Scientist: The target is an aspartate/tyrosine/aromatic aminotransferase from Actinomycetes.

Target sequence: MGARELVADAARRPVEAAEAAVEGVSAEVLNRMPDGTHNSMSWLLWHAARQQDAQIAQLCGAEQIWTAEGWSDSFGLDRAVGDFGFGDGPEQVAGVRVEDPGLLVGYLRAVCCATVQYVGSLDDAALDEVVDESWDPPVTRGMRIVSTIDDATQHVGQAAYVRGLVSDWSGRY

Starting minibinder: SEEARARYRRILPIAEAMVKEVQKELRERLRGKPYNPDASDYSGEEGERILALFKELFALEYLVNELRIKLFQQ

Here is the predicted structure of the unmutated complex.
């Protein structure tokens, strides 16, 4: 199994975890912010997909799935279309309300599929190419792809934890 | 339109240069810190400045990508 196959396997896992985390969830629980100040499941799942979509689109020079496949209209958020919630405080988090968990999972799945397709189009030289000099050492394409998958995994895990905090759900694994 | 495309051709290299400028400033401020945007401490004066630079970078990168799409989608 090569590096690209390993990355593709990792990229599919946040979607499966998100499906499990939202199974049977009510819209009320989905949008509840722990203590009124912490991230909701809706925000966490939206942000996970948005950050990955934005960063993969930038890497491949493509339009984000968010707009190309009509997800921005389906979500109907009152935010700039390119905004993915980086650094959001509680007021911005509260503004991400989603009534249908299928919308969150559907968008994340579309982004995951696009990521897998993009990774499958690359060779090893492309993975080693520097794409961001803001960090030391500079970030390669491969590091950026792994970072987006890692970020999505962390936020989905947080969403499952939030469900347990704001409801009587005990999780499954 | 050809007028809009002419504006986009003028703006694109400026936006690209701004991306590089912000990346350079971020590199100086993030020197010695491993790549980990999720775990970075954005509190305090320095942290708030780094956060603001990342927000600027993301907005500029979005603009650059949009301009490239508009110019090359015909």
């Amino acid at each position: 199994m090569g590096a690209r196959e390993l990355v593709a396997d990792a990229a599919r896992r946040p979607v499966e975890a998100a499906e499990a985390a939202v199974e049977g969830v009510s819209a009320e629980v989905l949008n509840r912010m722990p203590d009124g100040t912490h991230n909701s499941m809706s925000w966490l799942l939206w942000h996970a997909a948005r950050q990955q979509d934005a960063q993969i689109a930038q890497l491949c020079g493509a339009e984000q799935i968010w707009t190309a496949e009509g997800w921005s209209d389906s979500f109907g958020l009152d935010r700039a279309v390119g905004d993915f919630g980086f650094g959001d405080g509680p007021e911005q988090v509260a503004g991400v309300r989603v009534e249908d968990p299928g919308l969150l999972v559907g968008y994340l799945r579309a982004v995951c599929c696009a990521t897998v397709q993009y990774v499958g189009s690359l060779d090893d030289a492309a993975l080693d190419e520097v794409v961001d000099e803001s960090w030391d050492p500079p970030v390669t394409r491969g590091m950026r792809i792994v970072s987006t998958i890692d970020d999505a995994t962390q936020h989905v895990g947080q969403a499952a934890y939030v469900r347990g905090l704001v409801s009587d759900w005990s999780g499954r694994y | 339109s050809e007028e809009a495309r002419a504006r986009y051709r003028r703006i694109l290299p400026i936006a690209e240069a701004m991306v590089k400028e912000v990346q350079k400033e971020l590199r100086e401020r993030l020197r010695g810190k491993p790549y980990n945007p999720d775990a970075s401490d954005y509190s305090g004066e320095e942290g708030e400045r780094i956060l603001a630079l990342f927000k600027e970078l993301f907005a500029l990168e979005y603009l650059v990508n949009e301009l490239r799409i508009k110019l090359f989608q015909q």

Colleague: Every structure and binding effect discussed here is computed rather than measured.

Scientist: Is it harmful or helpful to change the binder's Y to M at position 35, K to W at 55 and L to I at 57?

Colleague: Very harmful, the predictions suggest, so we keep the starting design. Binder Y35 rests against target W135, V139, M143 and S147 and hydrogen-bonds to R144 and S147. Methionine lacks its ring and hydroxyl. Binder K55 also meets target F86, and L57 grazes target S134, so no single mutation takes the blame.

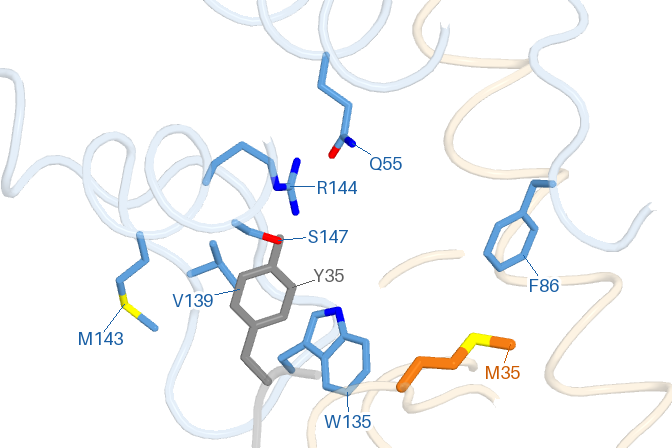
Y to M at position 35, with the old side chain gray, the new one orange, and target residues including W135, R144 and S147 blue. In every panel, a dashed line is a polar contact in that particular model; the discussion ignores those that don't recur across predictions.

Scientist: How do you rate Q to Y at position 23, L to S at 30 and Y to Q at 62?

Colleague: They hurt predicted binding badly. Position 23 trades a hydrogen bond to target D132 for simple packing, and the small S30 no longer reaches target W135. Binder Q62 gains a hydrogen bond to the backbone of target G82, apparently too little to compensate.

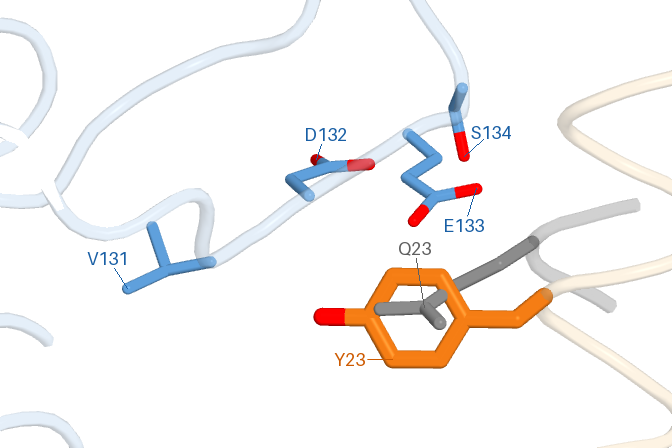
Q to Y at position 23, beside target V131 through S134.

Scientist: Does F to L at position 54 strengthen or weaken the complex?

Colleague: It strengthens the modelled complex, and this mutant becomes the best design so far. In the binder's second helix, F54 touches target F86 and W135, while leucine keeps only F86. The smaller hydrophobic side chain may settle more easily, but the contacts don't explain the gain.

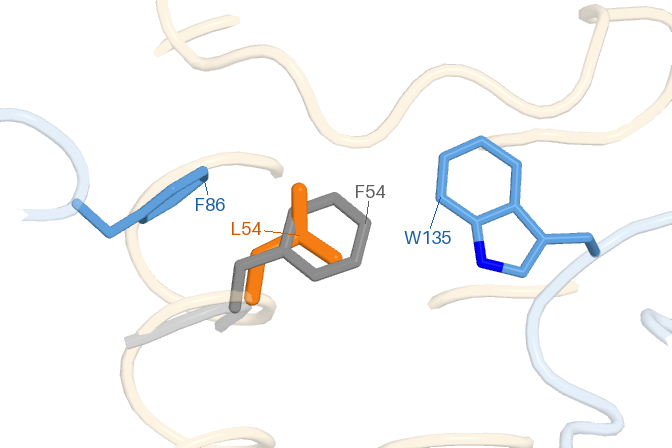
F to L at position 54, with target F86 and W135.

Scientist: With L54 carried forward, do F to V at position 58, Y to L at 62 and N to Y at 65 reduce affinity?

Colleague: Yes, predicted affinity falls sharply, leaving no reliable bound structure. Beforehand, binder F58 lies against target F84 and F86, Y62 meets target G82, and N65 hydrogen-bonds to the backbone of target A62. Removing two rings and adding another could spoil the fit along this helix.

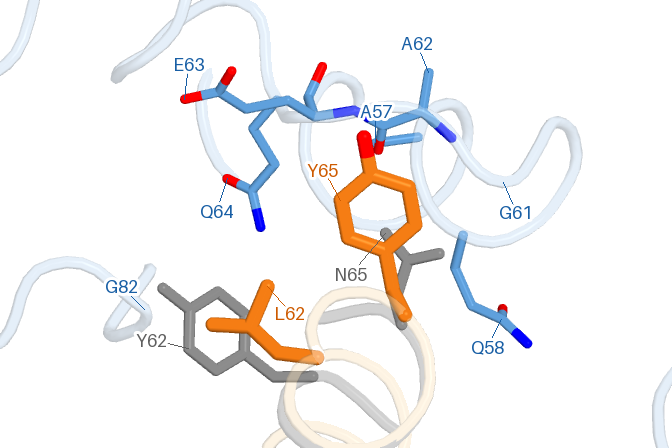
N to Y at position 65 and Y to L at 62, near target G61, A62 and G82.

Scientist: Is the mutant with P to S at position 37, E to L at 61 and Q to N at 73 predicted to be an improvement?

Colleague: No, a large step backward. Binder P37 only brushes the target, though proline may stiffen its loop. Binder E61 leans on target Q58, and Q73 hydrogen-bonds to the backbone of target G61, which a shorter asparagine might miss. The new contacts are too uncertain to settle the cause.

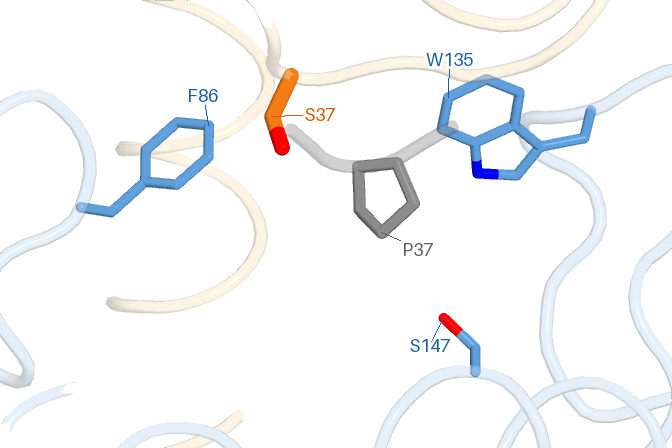
P to S at position 37, near target F86, W135 and S147.

Scientist: Would you expect weaker binding from Y to L at position 35 alone?

Colleague: Yes, far weaker binding is expected, and the mutant cannot be placed with confidence. Leucine keeps this loop position hydrophobic but cannot reproduce tyrosine's side-chain hydrogen bonding near target R144 and S147. The site probably needs the ring, the hydroxyl or both.

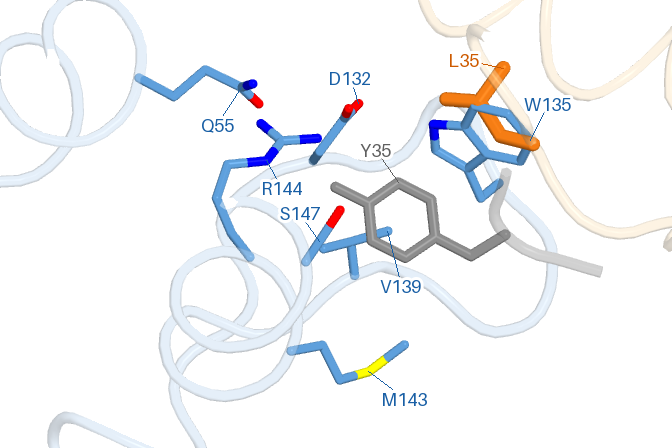
Y to L at position 35, among target W135, M143, R144 and S147.

Scientist: Is M to R at position 18 harmful or helpful?

Colleague: Severely harmful, according to the prediction. Binder M18, in the first helix, has no lasting contact with the target, and the mutant has no dependable placement, so contacts offer no explanation.

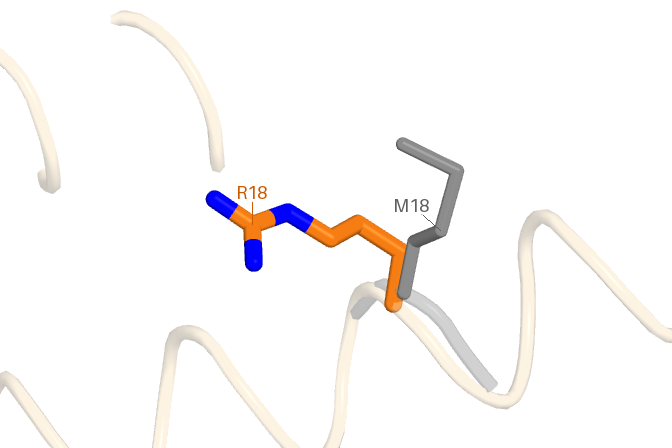
M to R at position 18, with no target residue near enough to draw.

Scientist: Rate L to M at position 30, A to I at 39 and I to R at 69: do they help, hurt or make no difference?

Colleague: They hurt computed binding greatly. Binder L30 sits against target W135, A39 against target F86, and I69 against target A62 and E63. Isoleucine might crowd F86, and although arginine could in principle pair with E63, no trustworthy structure supports either idea.

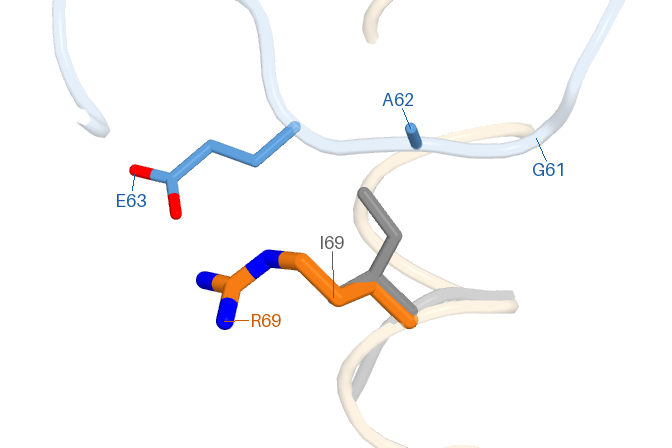
I to R at position 69, beside target G61, A62 and E63.

Scientist: Do L to G at position 26, N to F at 36 and E to L at 61 strengthen or weaken the complex?

Colleague: They weaken the predicted complex drastically. Glycine removes the side chain that meets target S134 and may loosen the first helix. Phenylalanine adds bulk where binder N36 skims target W135, and position 61 loses its charge beside target Q58. Their effects cannot be separated.

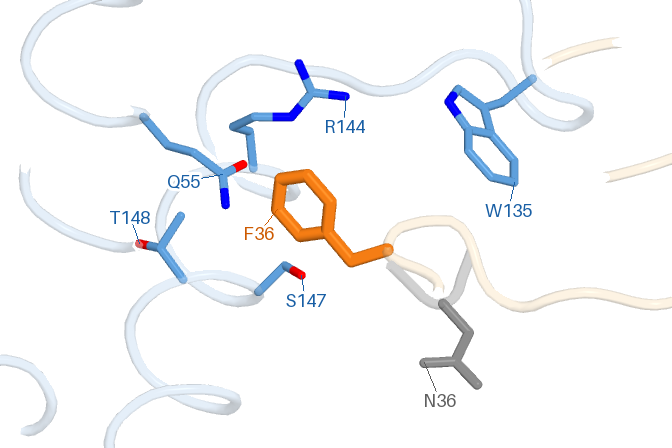
N to F at position 36, near target W135, R144 and S147.

Scientist: Do R to M at position 27, Y to Q at 35 and A to E at 39 reduce affinity?

Colleague: Yes, modelled affinity drops steeply. Binder R27 forms salt bridges with target E133 and D136, which neutral methionine cannot make. The mutant also gives up the Y35 ring and puts a charge where alanine meets target F86. Any of these could contribute.

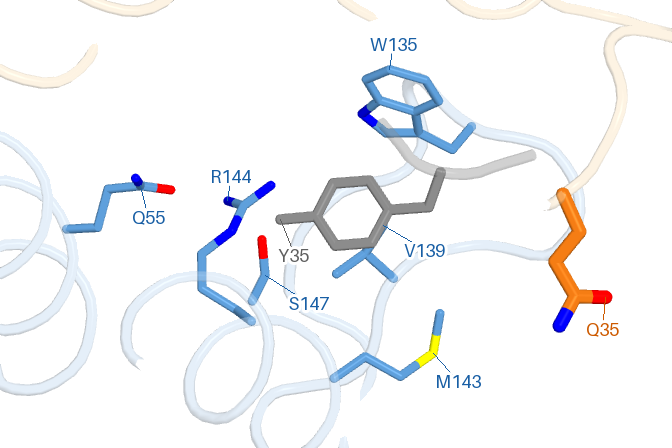
Y to Q at position 35, among target W135, V139, R144 and S147.

Scientist: Is L to S at position 51 predicted to improve on the best design so far?

Colleague: No, it is a major setback. Binder L51 is one of the second-helix residues gathered around target F86. Small, polar serine probably covers that ring poorly, and no convincing bound arrangement emerges.

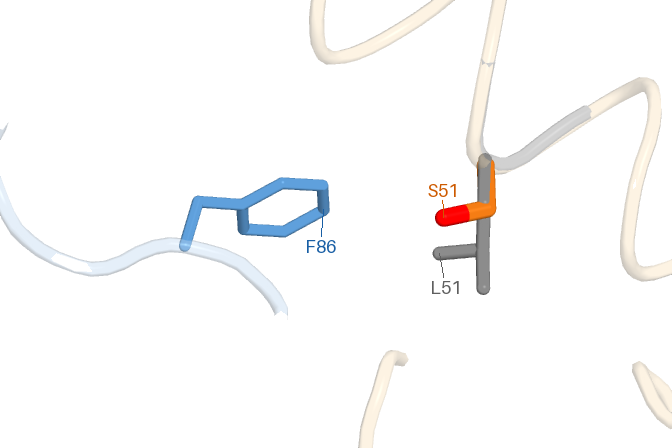
L to S at position 51, with target F86.

Scientist: Would you anticipate weaker binding from I to M at position 69?

Colleague: No, comparable binding is expected, and I69 stays. Both side chains lie against target A62 and E63, suggesting that either hydrophobic shape serves here.

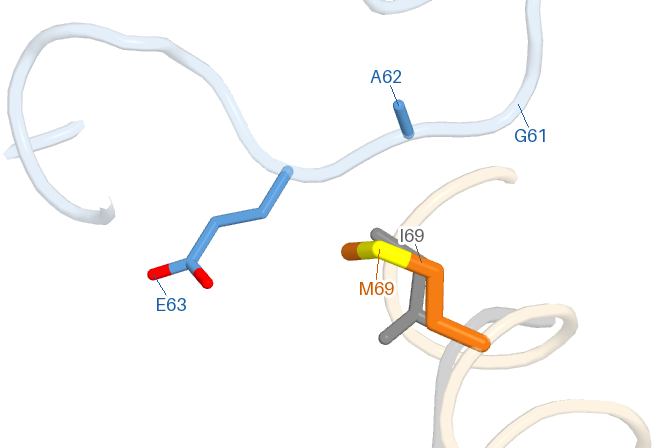
I to M at position 69, beside target G61, A62 and E63.

Scientist: Are Y to L at position 42, Y to F at 62 and I to S at 69 harmful or helpful?

Colleague: Harmful, the prediction indicates. Binder F62 reaches target Q64, T67 and V81 as well as G82, and S69 hydrogen-bonds to target E63. But position 42 loses its light touch on target W135. Elsewhere, binder L26 leaves target S134, R27 loses hydrogen bonds to target E133 and S134, and E66 approaches the like-charged target E63. These costs may outweigh the gains, which include a backbone hydrogen bond between binder K33 and target D136.

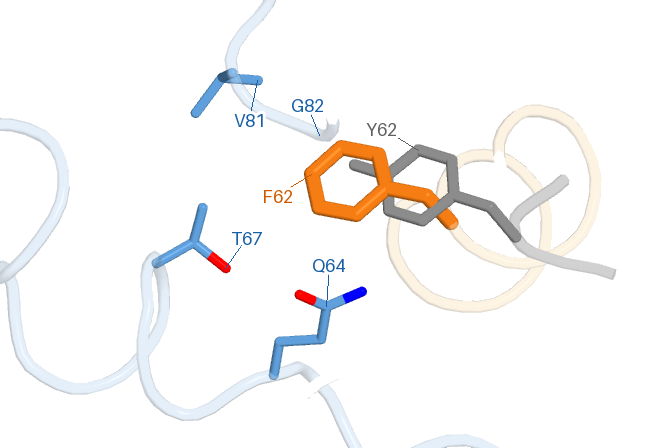
Y to F at position 62, with target Q64, T67, V81 and G82.

Scientist: How do you rate A to S at position 39, Y to F at 62 and Q to F at 73?

Colleague: They hurt predicted binding severely. Serine brings polarity next to target F86, position 62 loses its hydroxyl, and the F73 side chain cannot hydrogen-bond to the backbone of target G61. With the mutant's placement unresolved, these remain possible causes only.

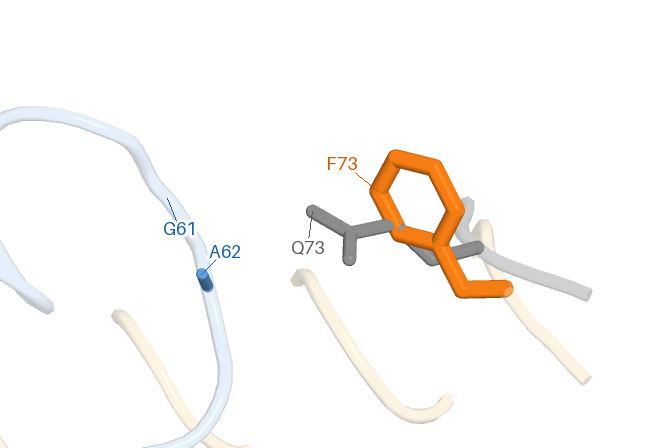
Q to F at position 73, near target G61 and A62.

Scientist: Do Y to E at position 42, F to H at 58 and N to V at 65 strengthen or weaken the complex?

Colleague: They greatly weaken the computed complex. Histidine is more polar than phenylalanine and may suit target F84 and F86 less well. Valine cannot replace asparagine's hydrogen bond to target A62, and glutamate adds a charge near target W135. Which matters most is unclear.

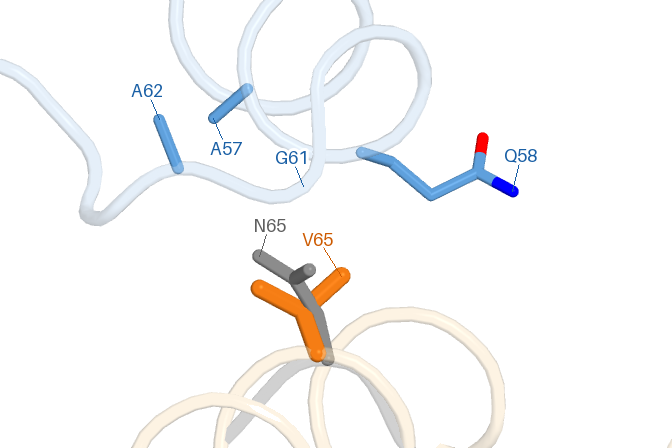
N to V at position 65, near target A57, Q58, G61 and A62.

Scientist: Do M to R at position 18, L to F at 54 and L to K at 57 reduce affinity?

Colleague: No, predicted affinity increases, making this the best design so far. Where binder L57 hardly reaches target D132, K57 forms a salt bridge with it, despite the positive target R144 nearby. Binder F54 regains target W135, while R18 makes no steady contact. The salt bridge is a plausible cause, since R18 alone fares badly and L54 beats F54 in the earlier comparison, but no mutant isolates it.

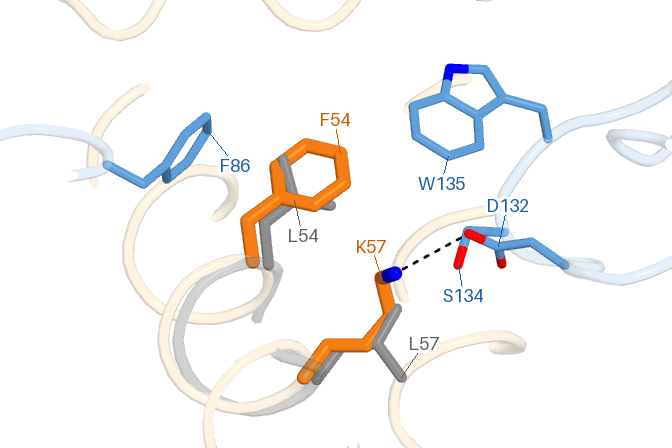
L to F at position 54 and L to K at 57, with target F86, D132, S134 and W135.

Scientist: Which design ranks highest overall?

Colleague: That one, with predicted binding far better than the start. Position 54 is back to F, so it differs only by M to R at position 18 and L to K at 57.

Its sequence: SEEARARYRRILPIAEARVKEVQKELRERLRGKPYNPDASDYSGEEGERILALFKEKFALEYLVNELRIKLFQQ

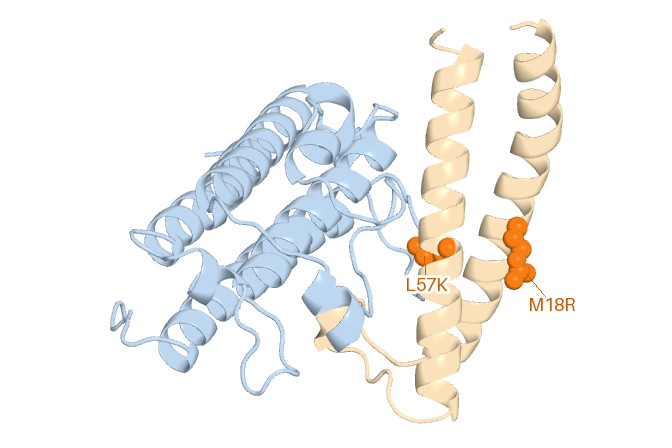
The final complex, with the target pale blue, the binder pale orange and side chains that differ from the start as orange spheres.

Scientist: What does this target want from a binder?

Colleague: The predictions favor hydrophobic cover for target F86 and W135, supplied by binder L30, L51, F58 and F or L at 54. They also favor Y35, which combines ring packing with hydrogen bonds to target R144 and S147. Single mutations support Y35 and L51 most directly.

Along the target's acidic loop, the favored design places Q23 and K57 at target D132, R27 at target E133 and L26 against target S134. Binder N65 and Q73 offer amides to the target's backbone, Y62 covers target V81 and G82, and position 69 accepts I or M.

The predictions argue against replacing Y35, making position 51 small and polar, or introducing R18 alone. Less certainly, since those mutations come in groups, they discourage losing the R27 charge, the F58 phenyl ring or the small alanine at 39.